# A nanobody against a bacterial isomerase

The surface this nanobody covers is a strand of the target with its flanking loops, beside a patch formed by another strand and a helix. The target is (4S)-4-hydroxy-5-phosphonooxypentane-2,3-dione isomerase from Alphaproteobacteria.

Target sequence: MLIQMVNIKVKEGHAAEFLEAFRINYEGTRSEPGNLRFDVLRDPQDENTFLIYEVFRSAEALEDHRRTEHYKECVRIIDPILAGPRTKVYYNAEMADFL

Starting nanobody: EVQLLESGGGLVQPGGSLRLSCAASGFTVSSYLMSWVRQAPGKGPEWVSGIVGIAGLKYYADSVQGRFTISRDNSKNTLYLQMNSLRAEDTAVYYCARHKHNIVIEGGGPGPIDSRGQGTLVTVSS

Folding the sequences together gives this model.
Amino acid sequence: MLIQMVNIKVKEGHAAEFLEAFRINYEGTRSEPGNLRFDVLRDPQDENTFLIYEVFRSAEALEDHRRTEHYKECVRIIDPILAGPRTKVYYNAEMADFL
Amino acid sequence: EVQLLESGGGLVQPGGSLRLSCAASGFTVSSYLMSWVRQAPGKGPEWVSGIVGIAGLKYYADSVQGRFTISRDNSKNTLYLQMNSLRAEDTAVYYCARHKHNIVIEGGGPGPIDSRGQGTLVTVSS
């Protein structure tokens, strides 16, 4: 079980472009047999700040996700509009509804 | 008391292999982002590889990708670095490191180190 919280901030004026890229990535990711959760969340106080709540069955499942065309295309689109580097924070599941 | 003890360094010819070990005590290695960091003579520290979470997600610097493999044995509380196809530029003191937080910055690597060992010297032929 791999739990990854991805913090993303985009440049002002680019939130809609970010969300369209992530709509495609979301649909593709939810079709992956190794994906258990992929929530795209936005800060209610900052329209350009996002949290992606991701759960994969294993480290290998996350590596498989990173090889997909929907992942690669999403990264290609969002990289130029990032306001800073993405940060990833890792947790263990103690109690979760995806178990 | 947190302790990290590296071993397995030595002299090896270019193209050769070494396996480094890091025996950890005072904490559980699988609860932390763990790294190998190296320092060549006269240079600053360079992050080499990391492993994070109970799932054991692995990360590599571009300079070692495909040649080095990080692993751990949780029953022995020990971290490993398998180094293959060694080059002269791999010559350094290699340190086992524990990171303060389980955070990775894309393009920047892991966050601050809160503990490391004394290191083990790897010399690639000459």

Residues are numbered sequentially along each chain, without an antibody numbering scheme. The binder's CDR3 runs along target residues P85 to Y90, while its CDR2 covers target L2, A59, L62, Y90 and N92. All structures and binding changes here are computed predictions, not measurements. Each variant is built on and compared with the baseline, the best design so far.

## The CDR2 patch and the CDR3 strand

Would L57N with E106L make the binder hold the target more firmly? Binder L57 nestles among target L2, A59, L62 and Y90, while binder E106 forms a salt bridge and a backbone hydrogen bond with target R86. No, the predicted hold is far weaker, and no reliable pose emerges. A polar group in a hydrophobic patch and a lost charge pair could each be responsible.

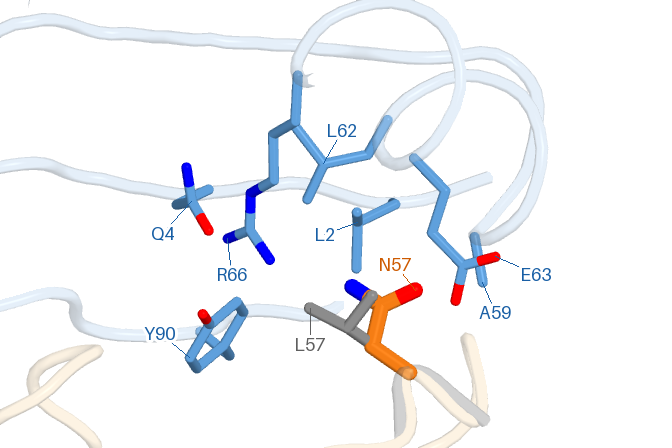
L57N laid onto the earlier pose, with the old side chain gray, the new one orange, and target residues including L2, A59, L62 and Y90 blue. Here and below, any dashes link polar atoms that lie close in one sampled model; the text follows the consensus of the predictions, so the two can differ.

What does V52L do to complex formation? Binder V52 rests against target Y90. Complex formation is predicted to be disfavoured. Leucine still touches that ring, so the contacts do not explain the loss, though its longer shape may fit less well.

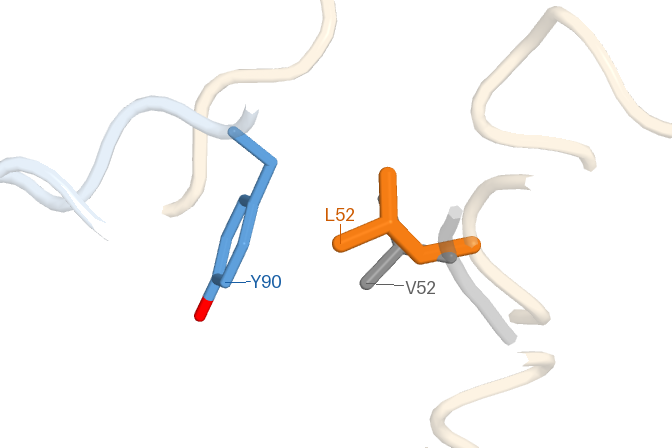
V52L beside target Y90.

If the binder carried A55M and N102Y, would binding get stronger? Binder A55 touches target L2, and the backbone of binder N102 hydrogen-bonds to that of target Y90. No, predicted binding weakens sharply, and the binder cannot be placed with confidence. Both side chains grow, so crowding at either site is plausible.

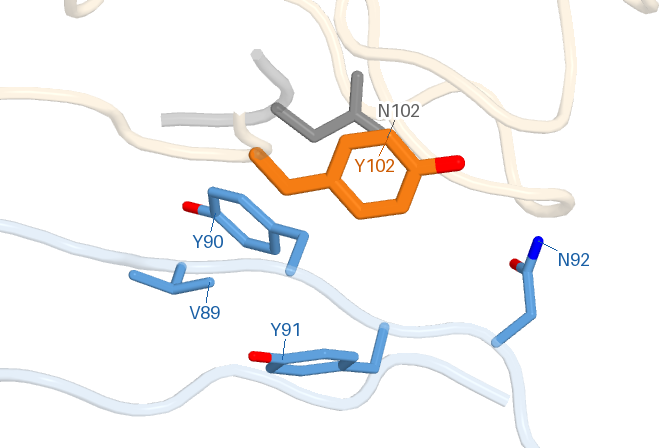
N102Y with target V89, Y90, Y91 and N92.

Would A55V with Y59S give a firmer grip? Binder A55 meets target L2, and binder Y59 both leans on target Y90 and hydrogen-bonds to it. No, the modelled grip is looser. Valine keeps the contact with target L2, but serine makes no lasting contact. Losing the aromatic ring is a likely cost, although the bulkier valine may contribute.

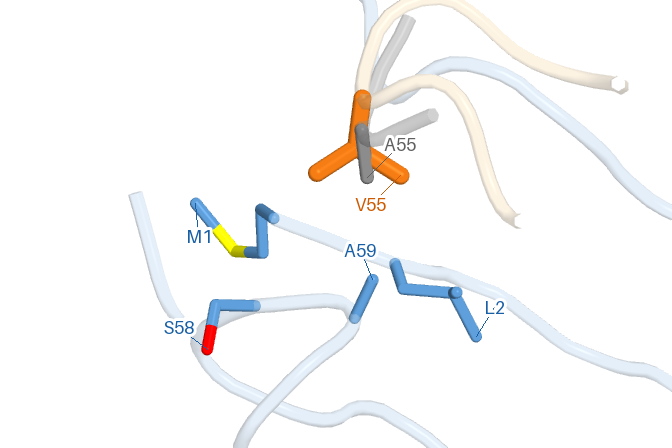
A55V near target M1, L2, S58 and A59.

How does the complex fare with L57G and K58R? Binder L57 fills the patch around target L2 and L62, whereas binder K58 only grazes target E63. Its formation is predicted to be strongly disfavoured, with no dependable pose. Glycine removes the side chain that covers the patch and may loosen the loop, but its effect cannot be separated from that of arginine.

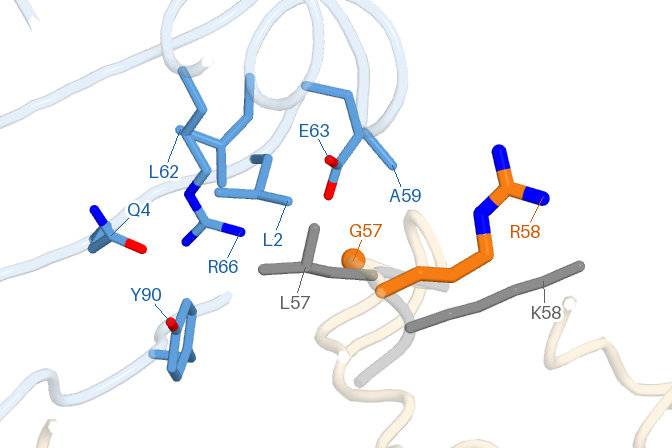
L57G and K58R with target residues including L2, L62, E63 and Y90.

Would binding strengthen with A55P and L57G? Both original residues touch target L2, and binder L57 also reaches target A59, L62 and Y90. No, it is expected to weaken greatly, and the binder's position is again uncertain. The missing leucine is a recurring suspect, though proline could also distort the CDR2 backbone.

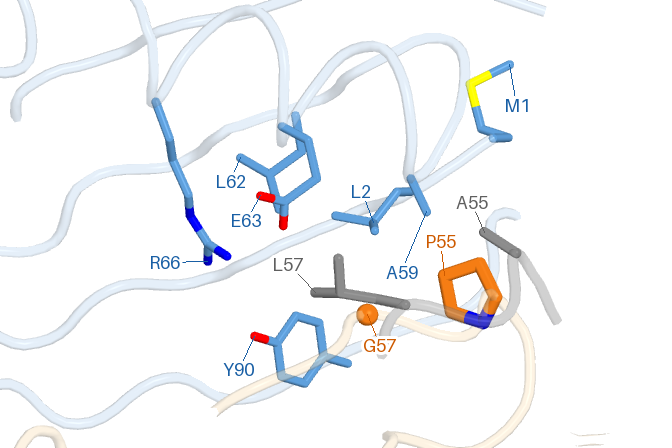
A55P and L57G with target residues including L2, A59, L62 and Y90.

Would E106W alone secure the binder more firmly? Binder E106 lies against target R86, pairing with both its charge and its backbone. No, the computed hold is far weaker, with no trustworthy pose. Tryptophan cannot form a salt bridge, and its large ring probably suits this charged site poorly.

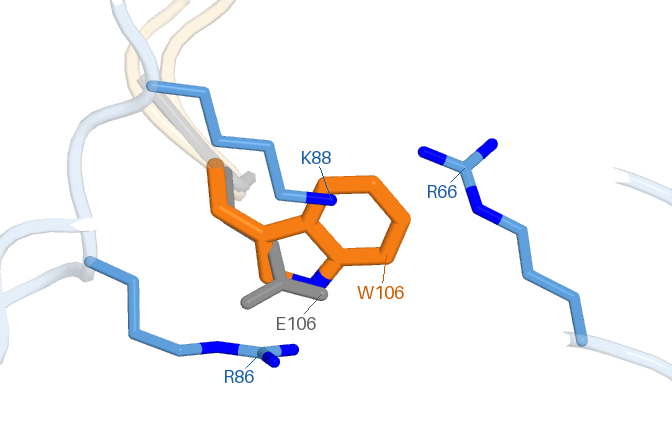
E106W with target R66, R86 and K88.

What follows for complex formation from A55L alone? The methyl group of binder A55 sits against target L2. Formation is predicted to be strongly disfavoured, and no convincing arrangement appears. This single mutation suggests that the site has little spare room, even for a hydrophobic side chain facing a hydrophobic partner.

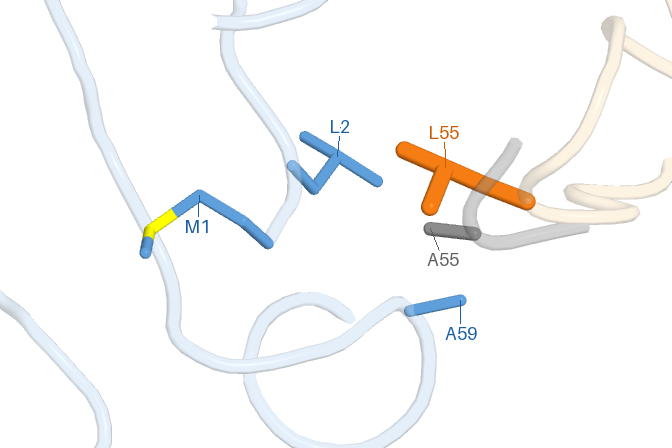
A55L near target M1, L2 and A59.

If the binder carried E106D, would it bind more strongly? Binder E106 makes its only salt bridge with target R86. Yes, predicted binding is stronger, and this variant becomes the baseline. Aspartate keeps the contacts with target R86 and adds a salt bridge to target K88, while binder I54 gains a backbone hydrogen bond to target N92. The shorter acid seems to hold its charge where both basic residues can reach it.

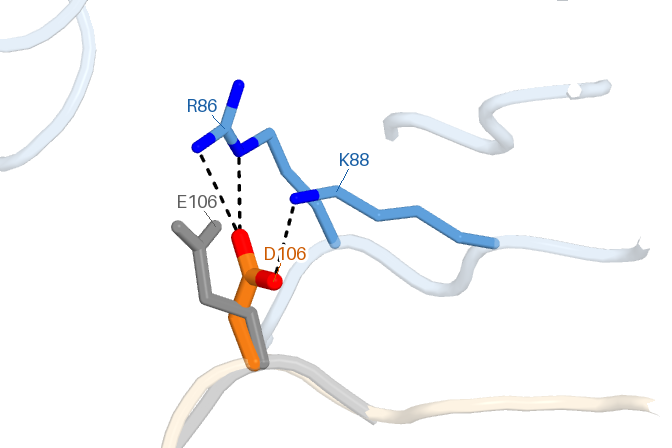
E106D with target R86 and K88.

## Around target Y90 and N92, and out to CDR1

With binder D106 in place, would V52L tighten the hold? Binder V52 still lies against target Y90. No, the predicted hold slackens. Leucine keeps that contact, but the hydrogen bond from binder I54 to target N92 disappears. Losses on two baselines suggest that the compact valine fits better beside the ring.

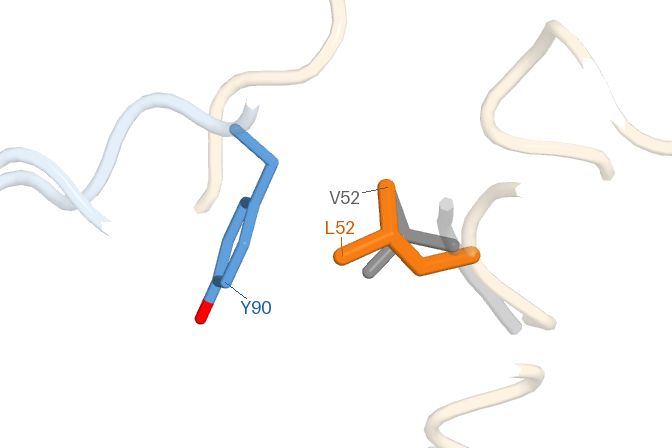
V52L next to target Y90.

How does I54E affect complex formation? Binder I54 touches target N92 and makes a backbone hydrogen bond to it. Formation is predicted to be essentially unaffected, so the baseline stays. Glutamate merely brushes target N92, which suggests that neither the close contact nor the hydrogen bond contributes much.

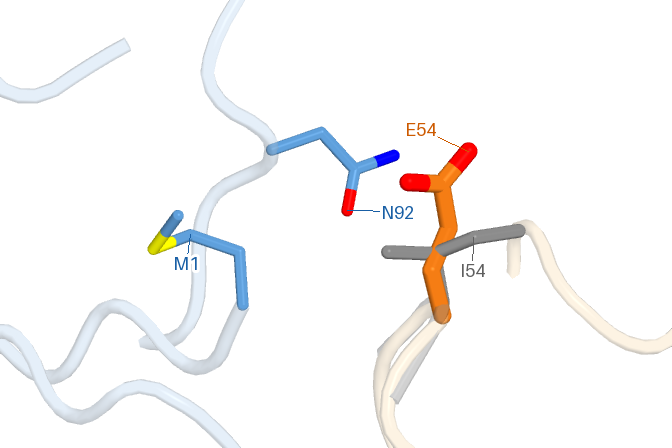
I54E near target M1 and N92.

Would S31R strengthen binding? Binder S31, in CDR1, has no consistent contact with the target. No, predicted binding stays about the same, and the mutation is not kept. Arginine finds no partner either, probably because it is too far away. The bond from binder I54 to target N92 is lost, again without evident cost.

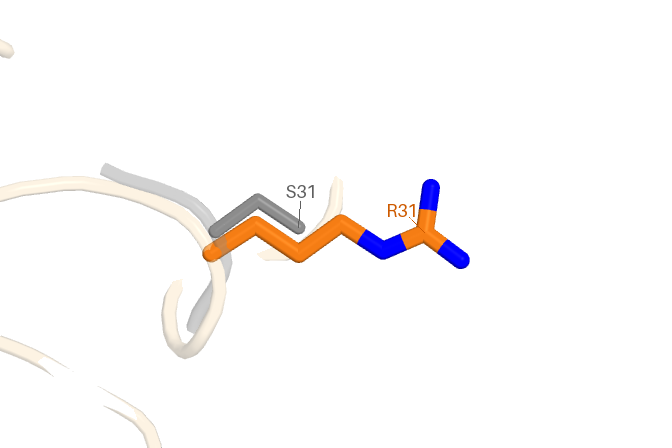
S31R, with no target residue close enough to be drawn.

## CDR3 beside target P85

Would the binder grip more firmly with I105W? Binder I105 rests on target P85. No, the modelled grip is far weaker. Tryptophan contacts target T87 instead, and binder V104 loses its contact with target Y90. The large ring appears to settle elsewhere and disturb the neighbouring part of CDR3.

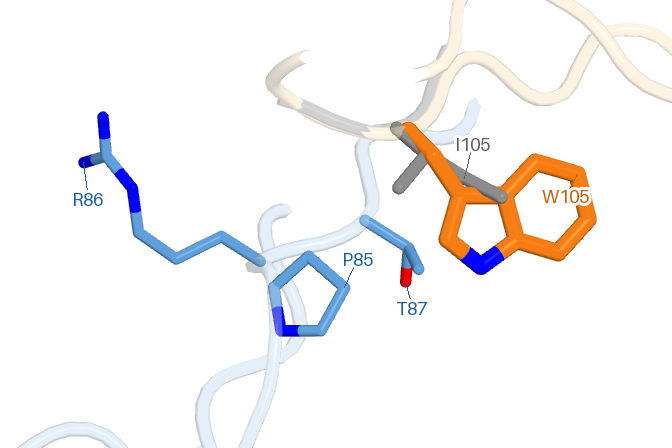
I105W with target P85, R86 and T87.

What does G108E mean for complex formation? Binder G108 makes no sustained contact with the target. Formation is predicted to be favoured, and G108E joins E106D in the baseline. Glutamate only skims target P85, and binder I54 loses its hydrogen bond to target N92, so the contacts do not explain the gain. A less flexible loop or extra negative charge near a basic surface might help.

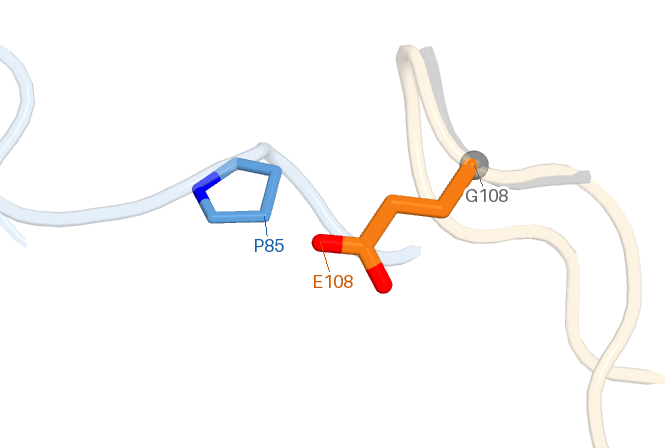
G108E beside target P85.

## The side chains around target V89 and Y90

If the binder carried I54E and Y59F, would binding get stronger? In this baseline, binder I54 touches target N92, while binder Y59 lies against target Y90 and hydrogen-bonds to target R66 and Y90. Yes, predicted binding strengthens, and both mutations enter the baseline. Phenylalanine keeps the ring contact without those hydrogen bonds, and glutamate just grazes target N92. Since I54E alone changes little, Y59F is the likelier contributor, but that comparison comes from a different baseline.

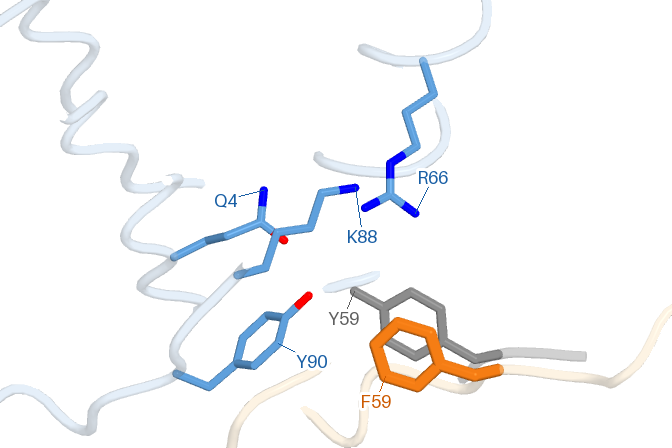
Y59F with target Q4, R66, K88 and Y90.

Would L57V with I103T give a firmer hold? Binder L57 spans target L2, A59, L62 and Y90, and binder I103 sits against target V89. No, the hold is expected to weaken. Valine no longer reaches A59 and L62 on the target helix, threonine still touches target V89, and binder V104 loses target Y90. Shorter reach at one site or greater polarity at the other could account for this.

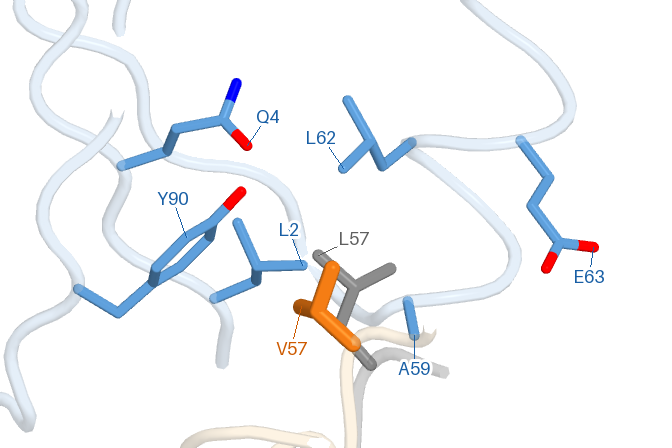
L57V with target residues including L2, A59, L62 and Y90.

How does complex formation respond to I103W? Binder I103 makes a hydrophobic contact with target V89. Formation is predicted to be disfavoured, so the baseline stays. Tryptophan touches the same residue, leaving the loss unexplained by contacts, though it may add awkward bulk without gaining a partner.

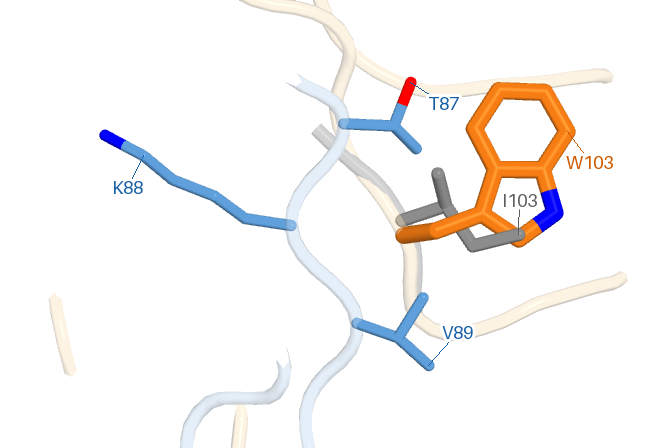
I103W with target T87, K88 and V89.

## The interface as a whole

The best design carries I54E, Y59F, E106D and G108E. It is predicted to bind far better than the starting nanobody, with moderate confidence in the modelled interface.

Final nanobody: EVQLLESGGGLVQPGGSLRLSCAASGFTVSSYLMSWVRQAPGKGPEWVSGIVGEAGLKFYADSVQGRFTISRDNSKNTLYLQMNSLRAEDTAVYYCARHKHNIVIDGEGPGPIDSRGQGTLVTVSS

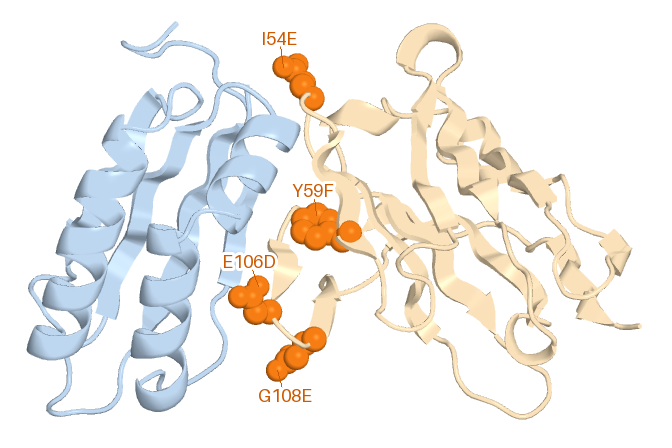
The final complex, with the target pale blue, the binder pale orange and the side chains that differ from the start as orange spheres.

The predictions favour a CDR3 that pairs backbone to backbone with the target, through binder N102, V104 and D106 against target Y90, K88 and R86. Binder position 106 does best with a short acid that reaches both target R86 and K88. Isoleucine suits binder positions 103 and 105, against target V89 and P85. Tryptophan is best avoided at binder positions 103, 105 and 106.

In CDR2, the predictions favour closely fitted hydrophobic side chains: valine at 52, alanine at 55, leucine at 57 and an aromatic ring at 59, whose hydroxyl appears dispensable. Together they cover target Y90, L2 and the nearby helix. Leucine at binder position 52 or 55 is disfavoured, as is every variant that replaces binder L57, although the evidence for positions 57 and 59 comes only from paired mutations. At the margins, binder positions 31 and 54 tolerate the charged residues tried, and glutamate is preferred to glycine at 108.